# Nanobody Recognition of a Winged Helix-Turn-Helix Regulator

The target is a winged helix-turn-helix transcriptional regulator from the TACK group.

Target sequence: MPCGRRSTRKEKPVEGGKEGAKLDDLSKKILDTMKKLGKPVKCGDIAKELGVPVQQVTGKMRSLMKSGLVKKGEGGTYTLA

Starting nanobody, numbered sequentially: QVQLQESGGGLVQAGGSLRLSCAASGSDSEIFAVDWDRQAPGKQRELVATIGRYAPPDYADSVKGRFTISRDNAKNTVYLQMNSLKPEDTAVYYCNALALSPSYRVSRYWGQGTQVTVSS

In silico complex, binder last:
Amino acid sequence: MPCGRRSTRKEKPVEGGKEGAKLDDLSKKILDTMKKLGKPVKCGDIAKELGVPVQQVTGKMRSLMKSGLVKKGEGGTYTLA
Amino acid sequence: QVQLQESGGGLVQAGGSLRLSCAASGSDSEIFAVDWDRQAPGKQRELVATIGRYAPPDYADSVKGRFTISRDNAKNTVYLQMNSLKPEDTAVYYCNALALSPSYRVSRYWGQGTQVTVSS
């Protein structure tokens, strides 16, 4: 269970900075699927919905969490931020 | 692109209250999360509170029970209600938003910051 505490933020703002990165097609489909399902889901549930190997989803999930769009939930589930 | 305008900072006595506002405009992007960070002189910036589109609010331990983050979707504005203020809360408060464009571009936007000063 995530606690309510967060660590000190280490990233600094980028002034006059770059446009953000564009998500690839699989990442788009993962996000759309998570919106459709509307609850915490495992990578396997997403993979089943998309008809792709679960390893492709787990690989992308790491980058989606790094971007801040997805948070890890309990029991190996993920939620939209 | 998303533009953020902060307001509500100022000088207040210990025990007092302030409400910060972060108004968003200027884009069709989906706002996934809005955070309030703060930075006191000589200290690292720290996350104070976050509110997601899909995830519930979350808070730093130092402000739990005293601060409340909320959203008014009609005004496209996020608020930080700060109660029972302490001198330790003195800092520049920044809002920032994580946004996803209709073309699936991920960006983070920052406000300019608003000073909160809590006197003894």

Every structure and every binding outcome described here was computed; none was measured in an assay.

## 1. F32Y + V106L

Two hydrophobic positions changed, and the starting design served as the reference. F32, in CDR1, packed against the target's L69 and L80. V106, in CDR3, packed against L23 and L69, while its backbone hydrogen-bonded to that of A21. Per the model, F32Y + V106L probably does not alter affinity for the target, so neither swap was carried forward. Y32 kept L69, lost L80 and gained a hydrogen bond to K35. L106 lost L23 but added a backbone bond to G20. These small gains and losses may simply have cancelled.

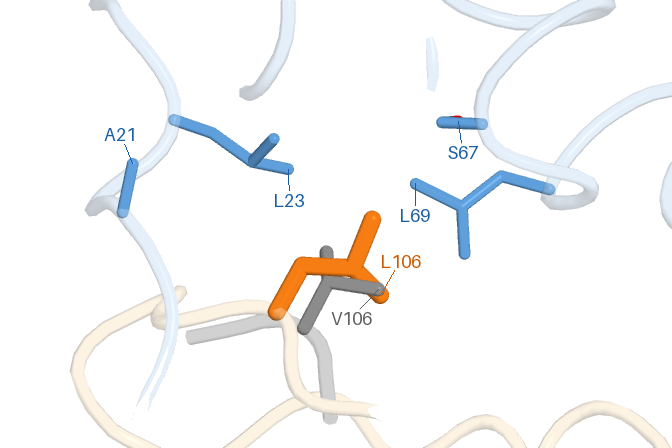
V106L near target residues A21, L23, S67 and L69, with the old side chain gray, the new one orange and the target blue. Throughout, dashed lines are the polar contacts of just the one model drawn; the text follows the consensus of the predictions, so the two can differ.

## 2. D35T + G52F

D35, at the end of CDR1, formed a salt bridge with the target's R9. G52, in CDR2, lay near A81, the target's last residue, with almost no contact. Flag on D35T + G52F: a possible affinity gain, by computation. Both swaps entered the reference. T35 made no lasting contact, whereas F52 packed against K71 and A81. The binder also shifted, and its D58 now formed a salt bridge with K71. The added aromatic surface may have outweighed the lost charge pair, though the two swaps were never separated.

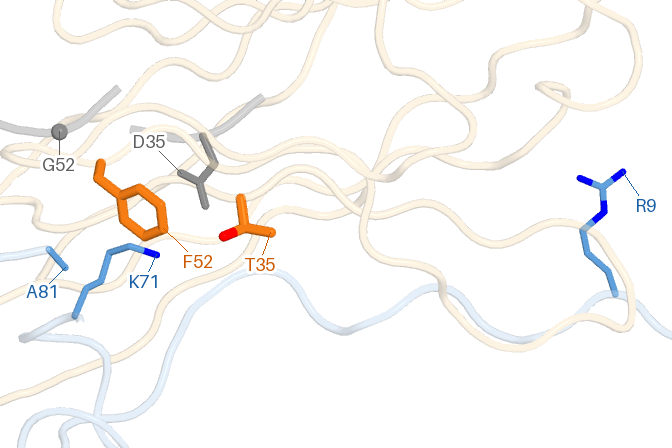
G52F and D35T, with target residues R9, K71 and A81.

## 3. Y54R + Y109F

Y54, in CDR2, packed against the target's L80 and A81 and paired backbone to backbone with A81. Y109, in CDR3, packed against G17. In simulations of the complex with the target, the Y54R + Y109F variant was predicted to bind far less favorably than the reference, which therefore stood. R54 kept only its backbone bond; F109 still packed against G17. The binder shifted again, and A55 lost its packing on A81. A likely reason is the loss of side-chain packing around L80 and A81, but Y109F was not tested alone.

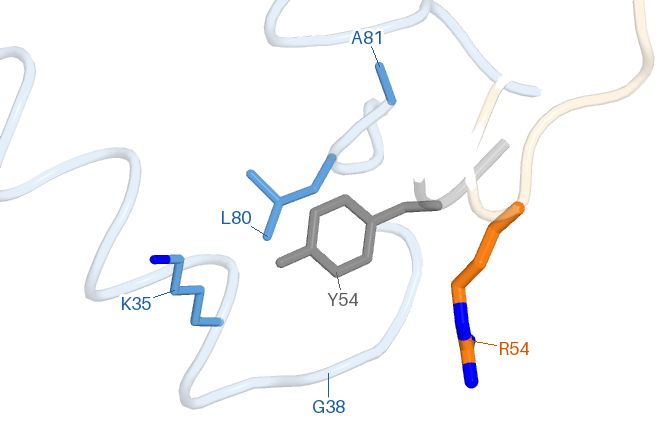
Y54R, with target residues K35, G38, L80 and A81.

## 4. Y54R + D58E

Here Y54, with its packing on L80 and A81, changed alongside D58, the CDR2 residue bridged to the target's K71. With Y54R + D58E in place, predicted binding to the target was weaker than for the reference, and both swaps were dropped. E58 preserved the salt bridge, as its matching charge would suggest. R54 kept L80 and the backbone bond to A81 but lost its packing on A81. Elsewhere, V106 and R108 each lost a backbone bond, to G20 and K18 respectively. These losses are consistent with the weaker prediction, without assigning it to either swap.

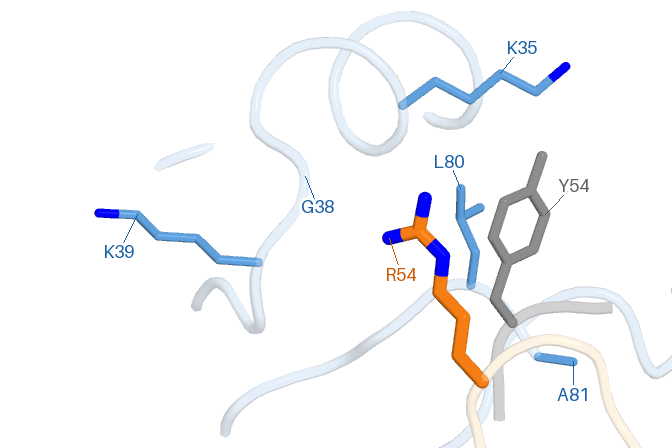
Y54R, with target residues K35, G38, K39, L80 and A81.

## 5. Y54M + Y109N

The same CDR2 tyrosine, Y54, became methionine, and Y109, which lay against the target's G17, became asparagine. Per the model, Y54M + Y109N probably lowers affinity for the target by a large margin; the reference was unchanged. M54 retained the backbone bond to A81 but no side-chain packing, and N109 had no stable contact. W110 also came away from G17. Losing two aromatic side chains probably cost contact surface at both ends of the interface, in proportions this variant cannot reveal.

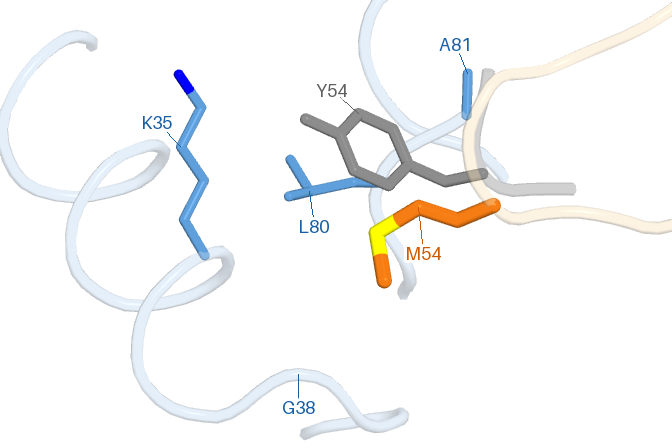
Y54M, with target residues K35, G38, L80 and A81.

## 6. Y54R + S103G + S107L

Besides Y54, two CDR3 serines changed. S103 made only marginal contact with the target's K22 and K28, while the S107 side chain hydrogen-bonded to the backbone of G20. Flag on Y54R + S103G + S107L: a possible large affinity loss, in the model's estimate. None of the three was kept. R54 still packed against L80 and held its backbone bond, and G103 grazed K22. L107 packed against E19 instead of bonding to G20. Leucine cannot replace serine's side-chain hydrogen bond, a plausible part of the loss.

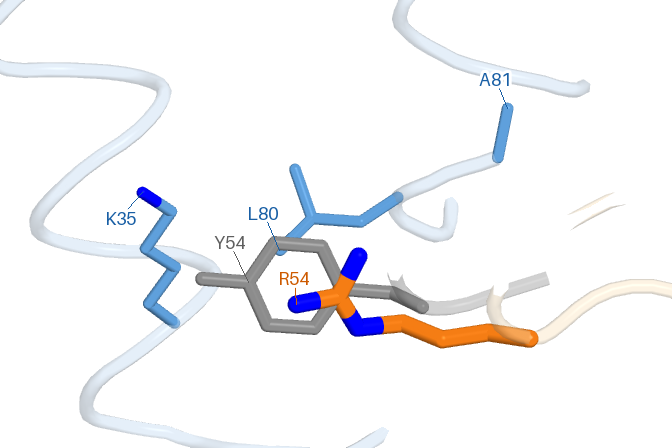
Y54R, with target residues K35, L80 and A81.

## 7. F32I + F52A + Y54I

Three aromatic residues became aliphatic. In the reference, F32 packed against the target's L69, F52 against K71 and A81, and Y54 against L80 and A81. In simulations of the complex with the target, the F32I + F52A + Y54I variant was predicted to bind far less favorably than the reference, which stayed in place. I32 kept L69, A52 kept only A81, and I54 kept L80 and its backbone bond. The salt bridge from D58 to K71 disappeared. Reduced side-chain bulk across CDR2 may explain much of this, but the three swaps cannot be ranked.

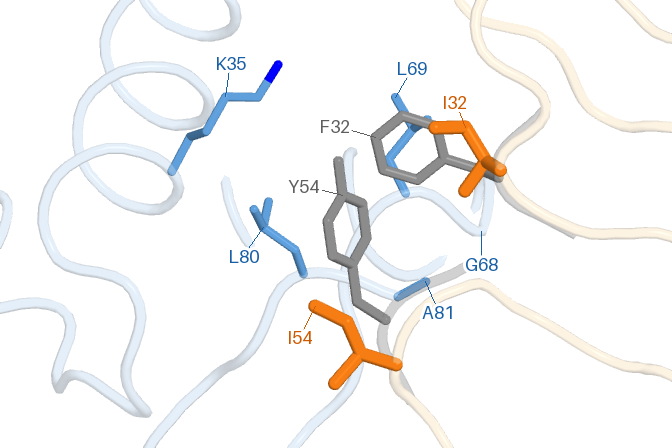
Y54I and F32I, with target residues K35, G68, L69, L80 and A81.

## 8. L100F + R105Y

Both positions are in CDR3. L100 packed against the target's L23. R105 packed against E19 and G20, and its side chain hydrogen-bonded to the backbone of G20. With L100F + R105Y in place, predicted binding to the target was much weaker than for the reference, and neither swap was adopted. The model could not place the variant reliably, so there are no new contacts to interpret. R105Y removed a positive charge beside E19, which may have contributed.

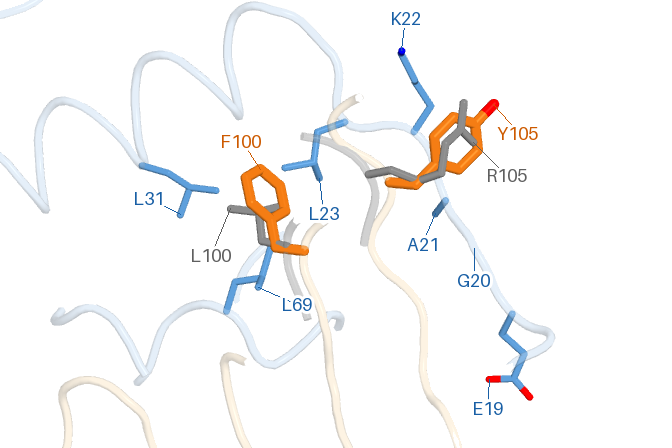
R105Y and L100F, with target residues E19, G20, A21, K22, L23, L31 and L69.

## 9. Y54L + A55N + S107T

Y54 and its neighbor A55 both packed against the target's A81; Y54 also reached L80, and A55 reached K71. S107 hydrogen-bonded through its side chain to the backbone of G20. Per the model, Y54L + A55N + S107T probably does not alter affinity for the target, so the reference stood. L54 kept L80 and the backbone bond, and T107 kept the bond to G20. N55 gained side-chain hydrogen bonds to T79 and to the backbones of L80 and A81. Those polar contacts may have offset losses elsewhere, including two backbone bonds from V106 and R108.

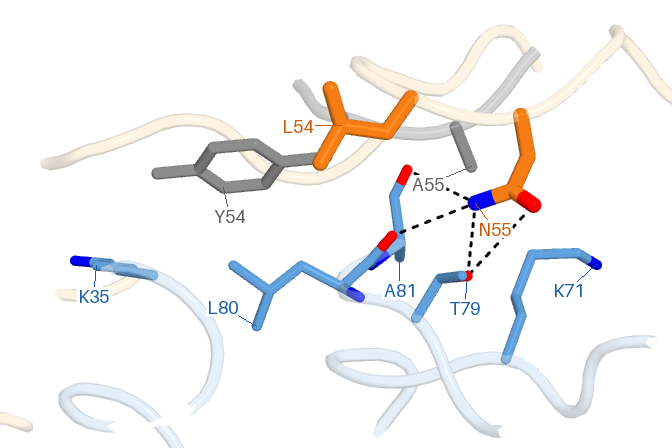
A55N and Y54L, with target residues K35, K71, T79, L80 and A81.

## 10. E30R + F32Y + Y109S

In CDR1, E30 formed a salt bridge with the target's K35, and F32 packed against L69. In CDR3, Y109 packed against G17. Flag on E30R + F32Y + Y109S: a possible affinity loss, predicted to be large. The reference did not change. R30 now sat near K35 with the same charge, Y32 still packed against L69, and S109 only grazed G16 and G17. Repulsion at K35 is a likely contributor, together with the smaller side chain at 109.

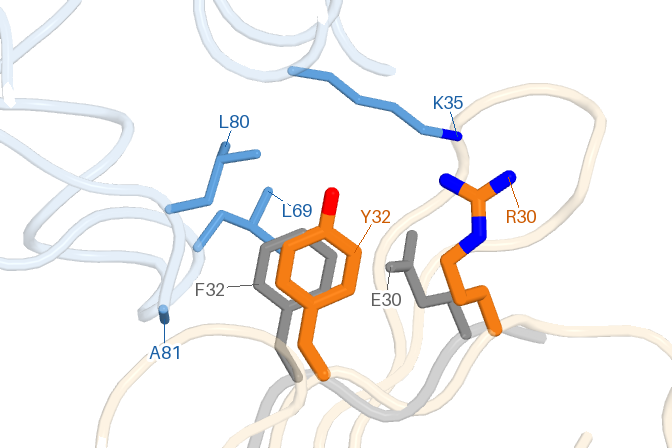
F32Y and E30R, with target residues K35, L69, L80 and A81.

## 11. R53K + D58E + R108K

All three swaps preserved charge. R53, in CDR2, made slight contact with the target's A81; D58 bridged to K71; and R108, in CDR3, paired with K18 through its backbone. In simulations of the complex with the target, the R53K + D58E + R108K variant was predicted to bind more favorably than the reference, and all three swaps were carried forward. K53, E58 and K108 reproduced the old contacts, while Y104 lost its packing on D32. The contacts therefore do not explain the predicted gain, nor does any variant isolate its source.

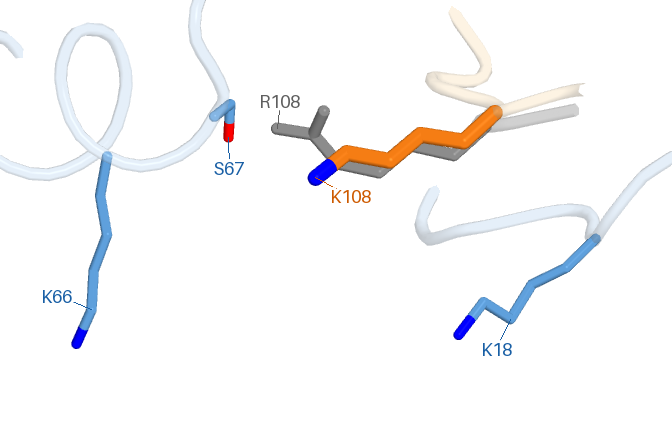
R108K, with target residues K18, K66 and S67.

## 12. L100R + S107N

L100 packed against the target's L23, and S107 now made only light contact with K18, E19 and G20. With L100R + S107N in place, predicted binding to the target was much weaker than for the reference, so both swaps were left out. The binder adopted a different pose. R100 packed against L69 and hydrogen-bonded to the backbone of S67, while N107 had no lasting contact. Putting a charge where leucine had met leucine probably disfavored the original arrangement.

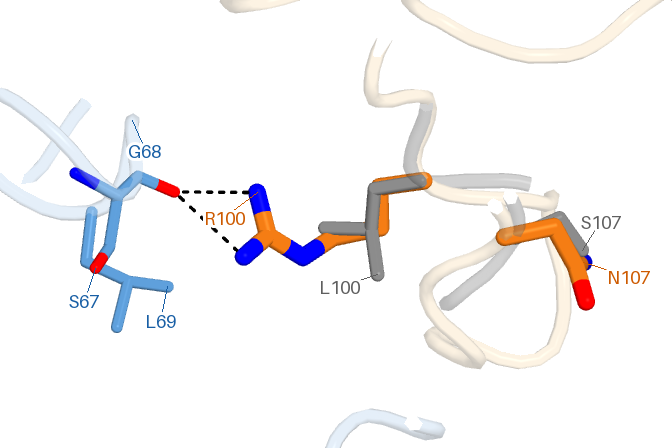
L100R and S107N, with the old binder laid onto the new pose and target residues S67, G68 and L69.

## 13. S29D + Y54R

S29, in CDR1, had no steady contact with the target. Y54 still packed against L80 and A81 and kept its backbone bond to A81. Per the model, S29D + Y54R probably does not alter affinity for the target; the reference was retained. D29 also made no steady contact. R54 kept all the tyrosine's contacts, although it came near the like-charged K35. The preserved packing may have compensated for that repulsion.

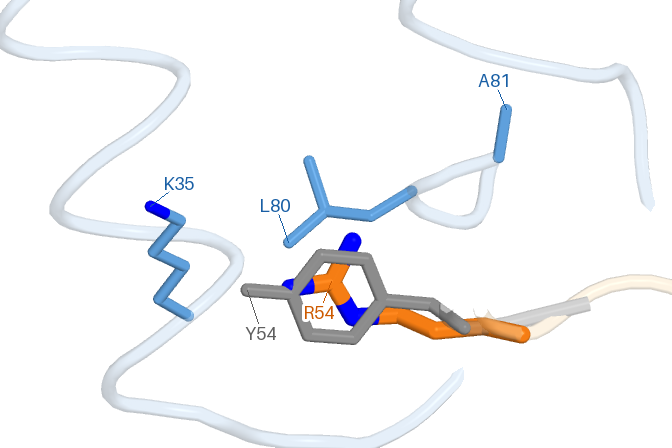
Y54R, with target residues K35, L80 and A81.

## 14. E30W + Y104Q

E30 held its salt bridge with the target's K35. Y104, in CDR3, packed against L23 and K28, hydrogen-bonded to D32 and paired with L23 through its backbone. Flag on E30W + Y104Q: a possible large affinity loss, according to the prediction. The reference stood. No reliable pose emerged, so any new contacts are unknown. Glutamine is polar but lacks tyrosine's ring, and tryptophan cannot replace glutamate's charge; either change could have hurt.

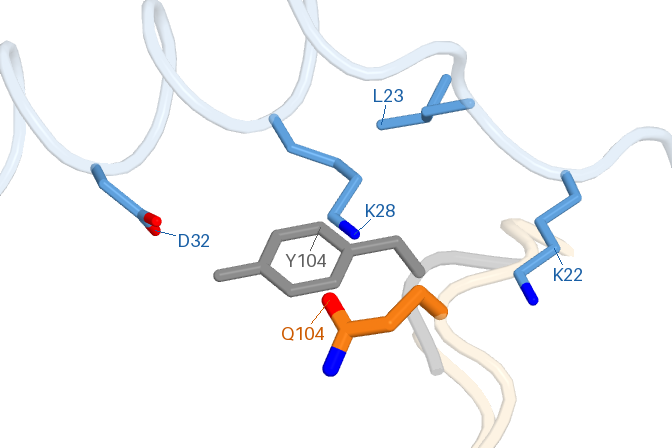
Y104Q, with the variant laid onto the earlier design's pose and target residues K22, L23, K28 and D32.

## 15. A55L + Y104K

A55 packed against the target's K71 and A81 and now paired with A81 through its backbone. Y104 made the same contacts with L23, K28 and D32 as before. In simulations of the complex with the target, the A55L + Y104K variant was predicted to bind far less favorably than the reference, which was kept. Again the model gave no dependable placement. Lysine removes the aromatic ring and adds a positive charge near K28, a probable handicap, though the bulkier L55 may also have interfered.

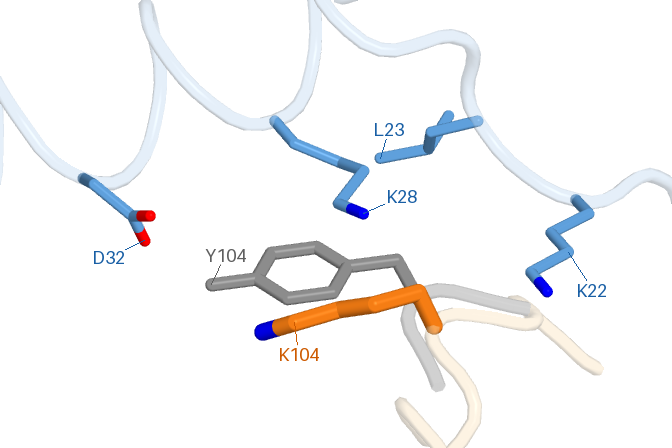
Y104K, with the variant laid onto the earlier design's pose and target residues K22, L23, K28 and D32.

## 16. Y104R + S107T

Y104, with its contacts to the target's L23, K28 and D32, changed together with S107, which lightly touched K18, E19 and G20. With Y104R + S107T in place, predicted binding to the target was much weaker than for the reference, and neither swap was kept. The pose was too uncertain to read contacts from. S107T had been tolerated in an earlier combination, so suspicion falls more on Y104R, which replaces an aromatic ring with a positive charge near K28.

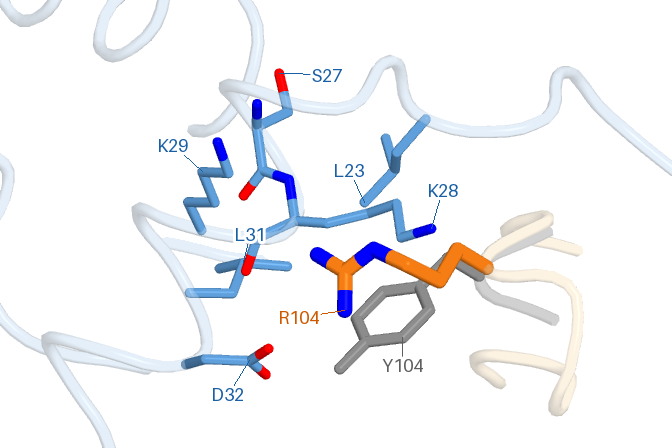
Y104R, with the variant laid onto the earlier design's pose and target residues L23, S27, K28, K29, L31 and D32.

## 17. Y54L + K108W

Y54 packed against the target's L80 and A81, with its backbone bonded to A81. K108 paired with K18 through its backbone. Per the model, Y54L + K108W probably lowers affinity for the target substantially, leaving the reference as it was. Yet L54 and W108 kept all these contacts, which therefore do not account for the loss.

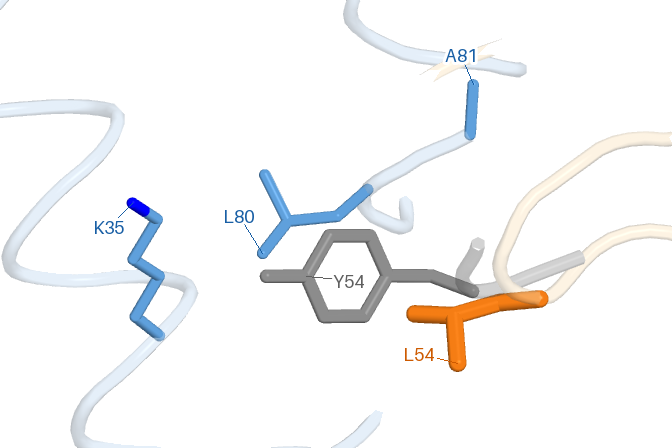
Y54L, with target residues K35, L80 and A81.

## The final design

The best design carried D35T, G52F, R53K, D58E and R108K, and was predicted to bind better than the starting nanobody.

Final nanobody: QVQLQESGGGLVQAGGSLRLSCAASGSDSEIFAVTWDRQAPGKQRELVATIFKYAPPEYADSVKGRFTISRDNAKNTVYLQMNSLKPEDTAVYYCNALALSPSYRVSKYWGQGTQVTVSS

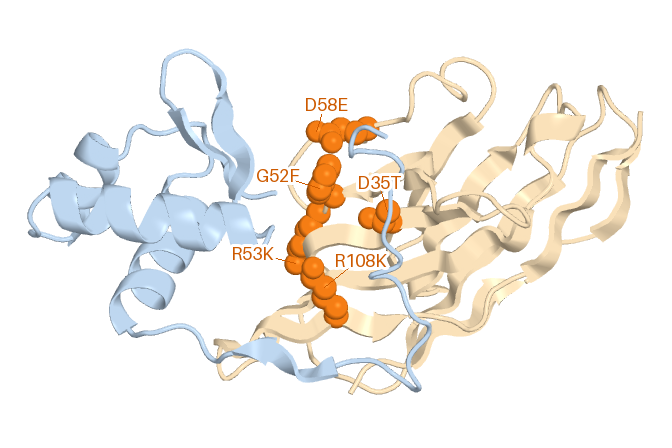
The whole final complex, with the target pale blue, the binder pale orange and the side chains that differ from the start shown as orange spheres.

## What this target wants from a binder

The predictions favor a CDR3 anchored by tyrosine at binder position 104, where the side chain packs against the target's L23 and K28 and a hydrogen bond reaches D32. Glutamine, lysine and arginine there all appeared in variants with large predicted losses, though always beside another swap. Leucine at 100 suits L23; phenylalanine and arginine fared poorly in combination. Arginine at 105 suits E19 and the backbone of G20, and its only tested replacement, tyrosine, also fell in a losing pair.

In CDR2, the predictions favor phenylalanine at 52 against K71 and A81, and an acidic residue at 58 opposite K71. Aspartate and glutamate both made that salt bridge. Position 54 is more forgiving: tyrosine was retained, but leucine and arginine were each tolerated in one combination and not in others. Its backbone bond to A81 survived every swap.

In CDR1, an acid at 30 complements K35, so a positive charge is best avoided there. An aromatic residue at 32 can pack against L69, and tyrosine was neutral in one pair. The salt bridge from D35 to R9 appears dispensable, at least when F52 is present.

Small polar residues look safest at 107: threonine was tolerated once, while leucine and asparagine appeared only in losing variants. Tyrosine at 109 is the cautious choice, since every replacement accompanied a large predicted loss, but none was tested alone. Lysine at 108 was retained, and tryptophan there is a doubtful substitute.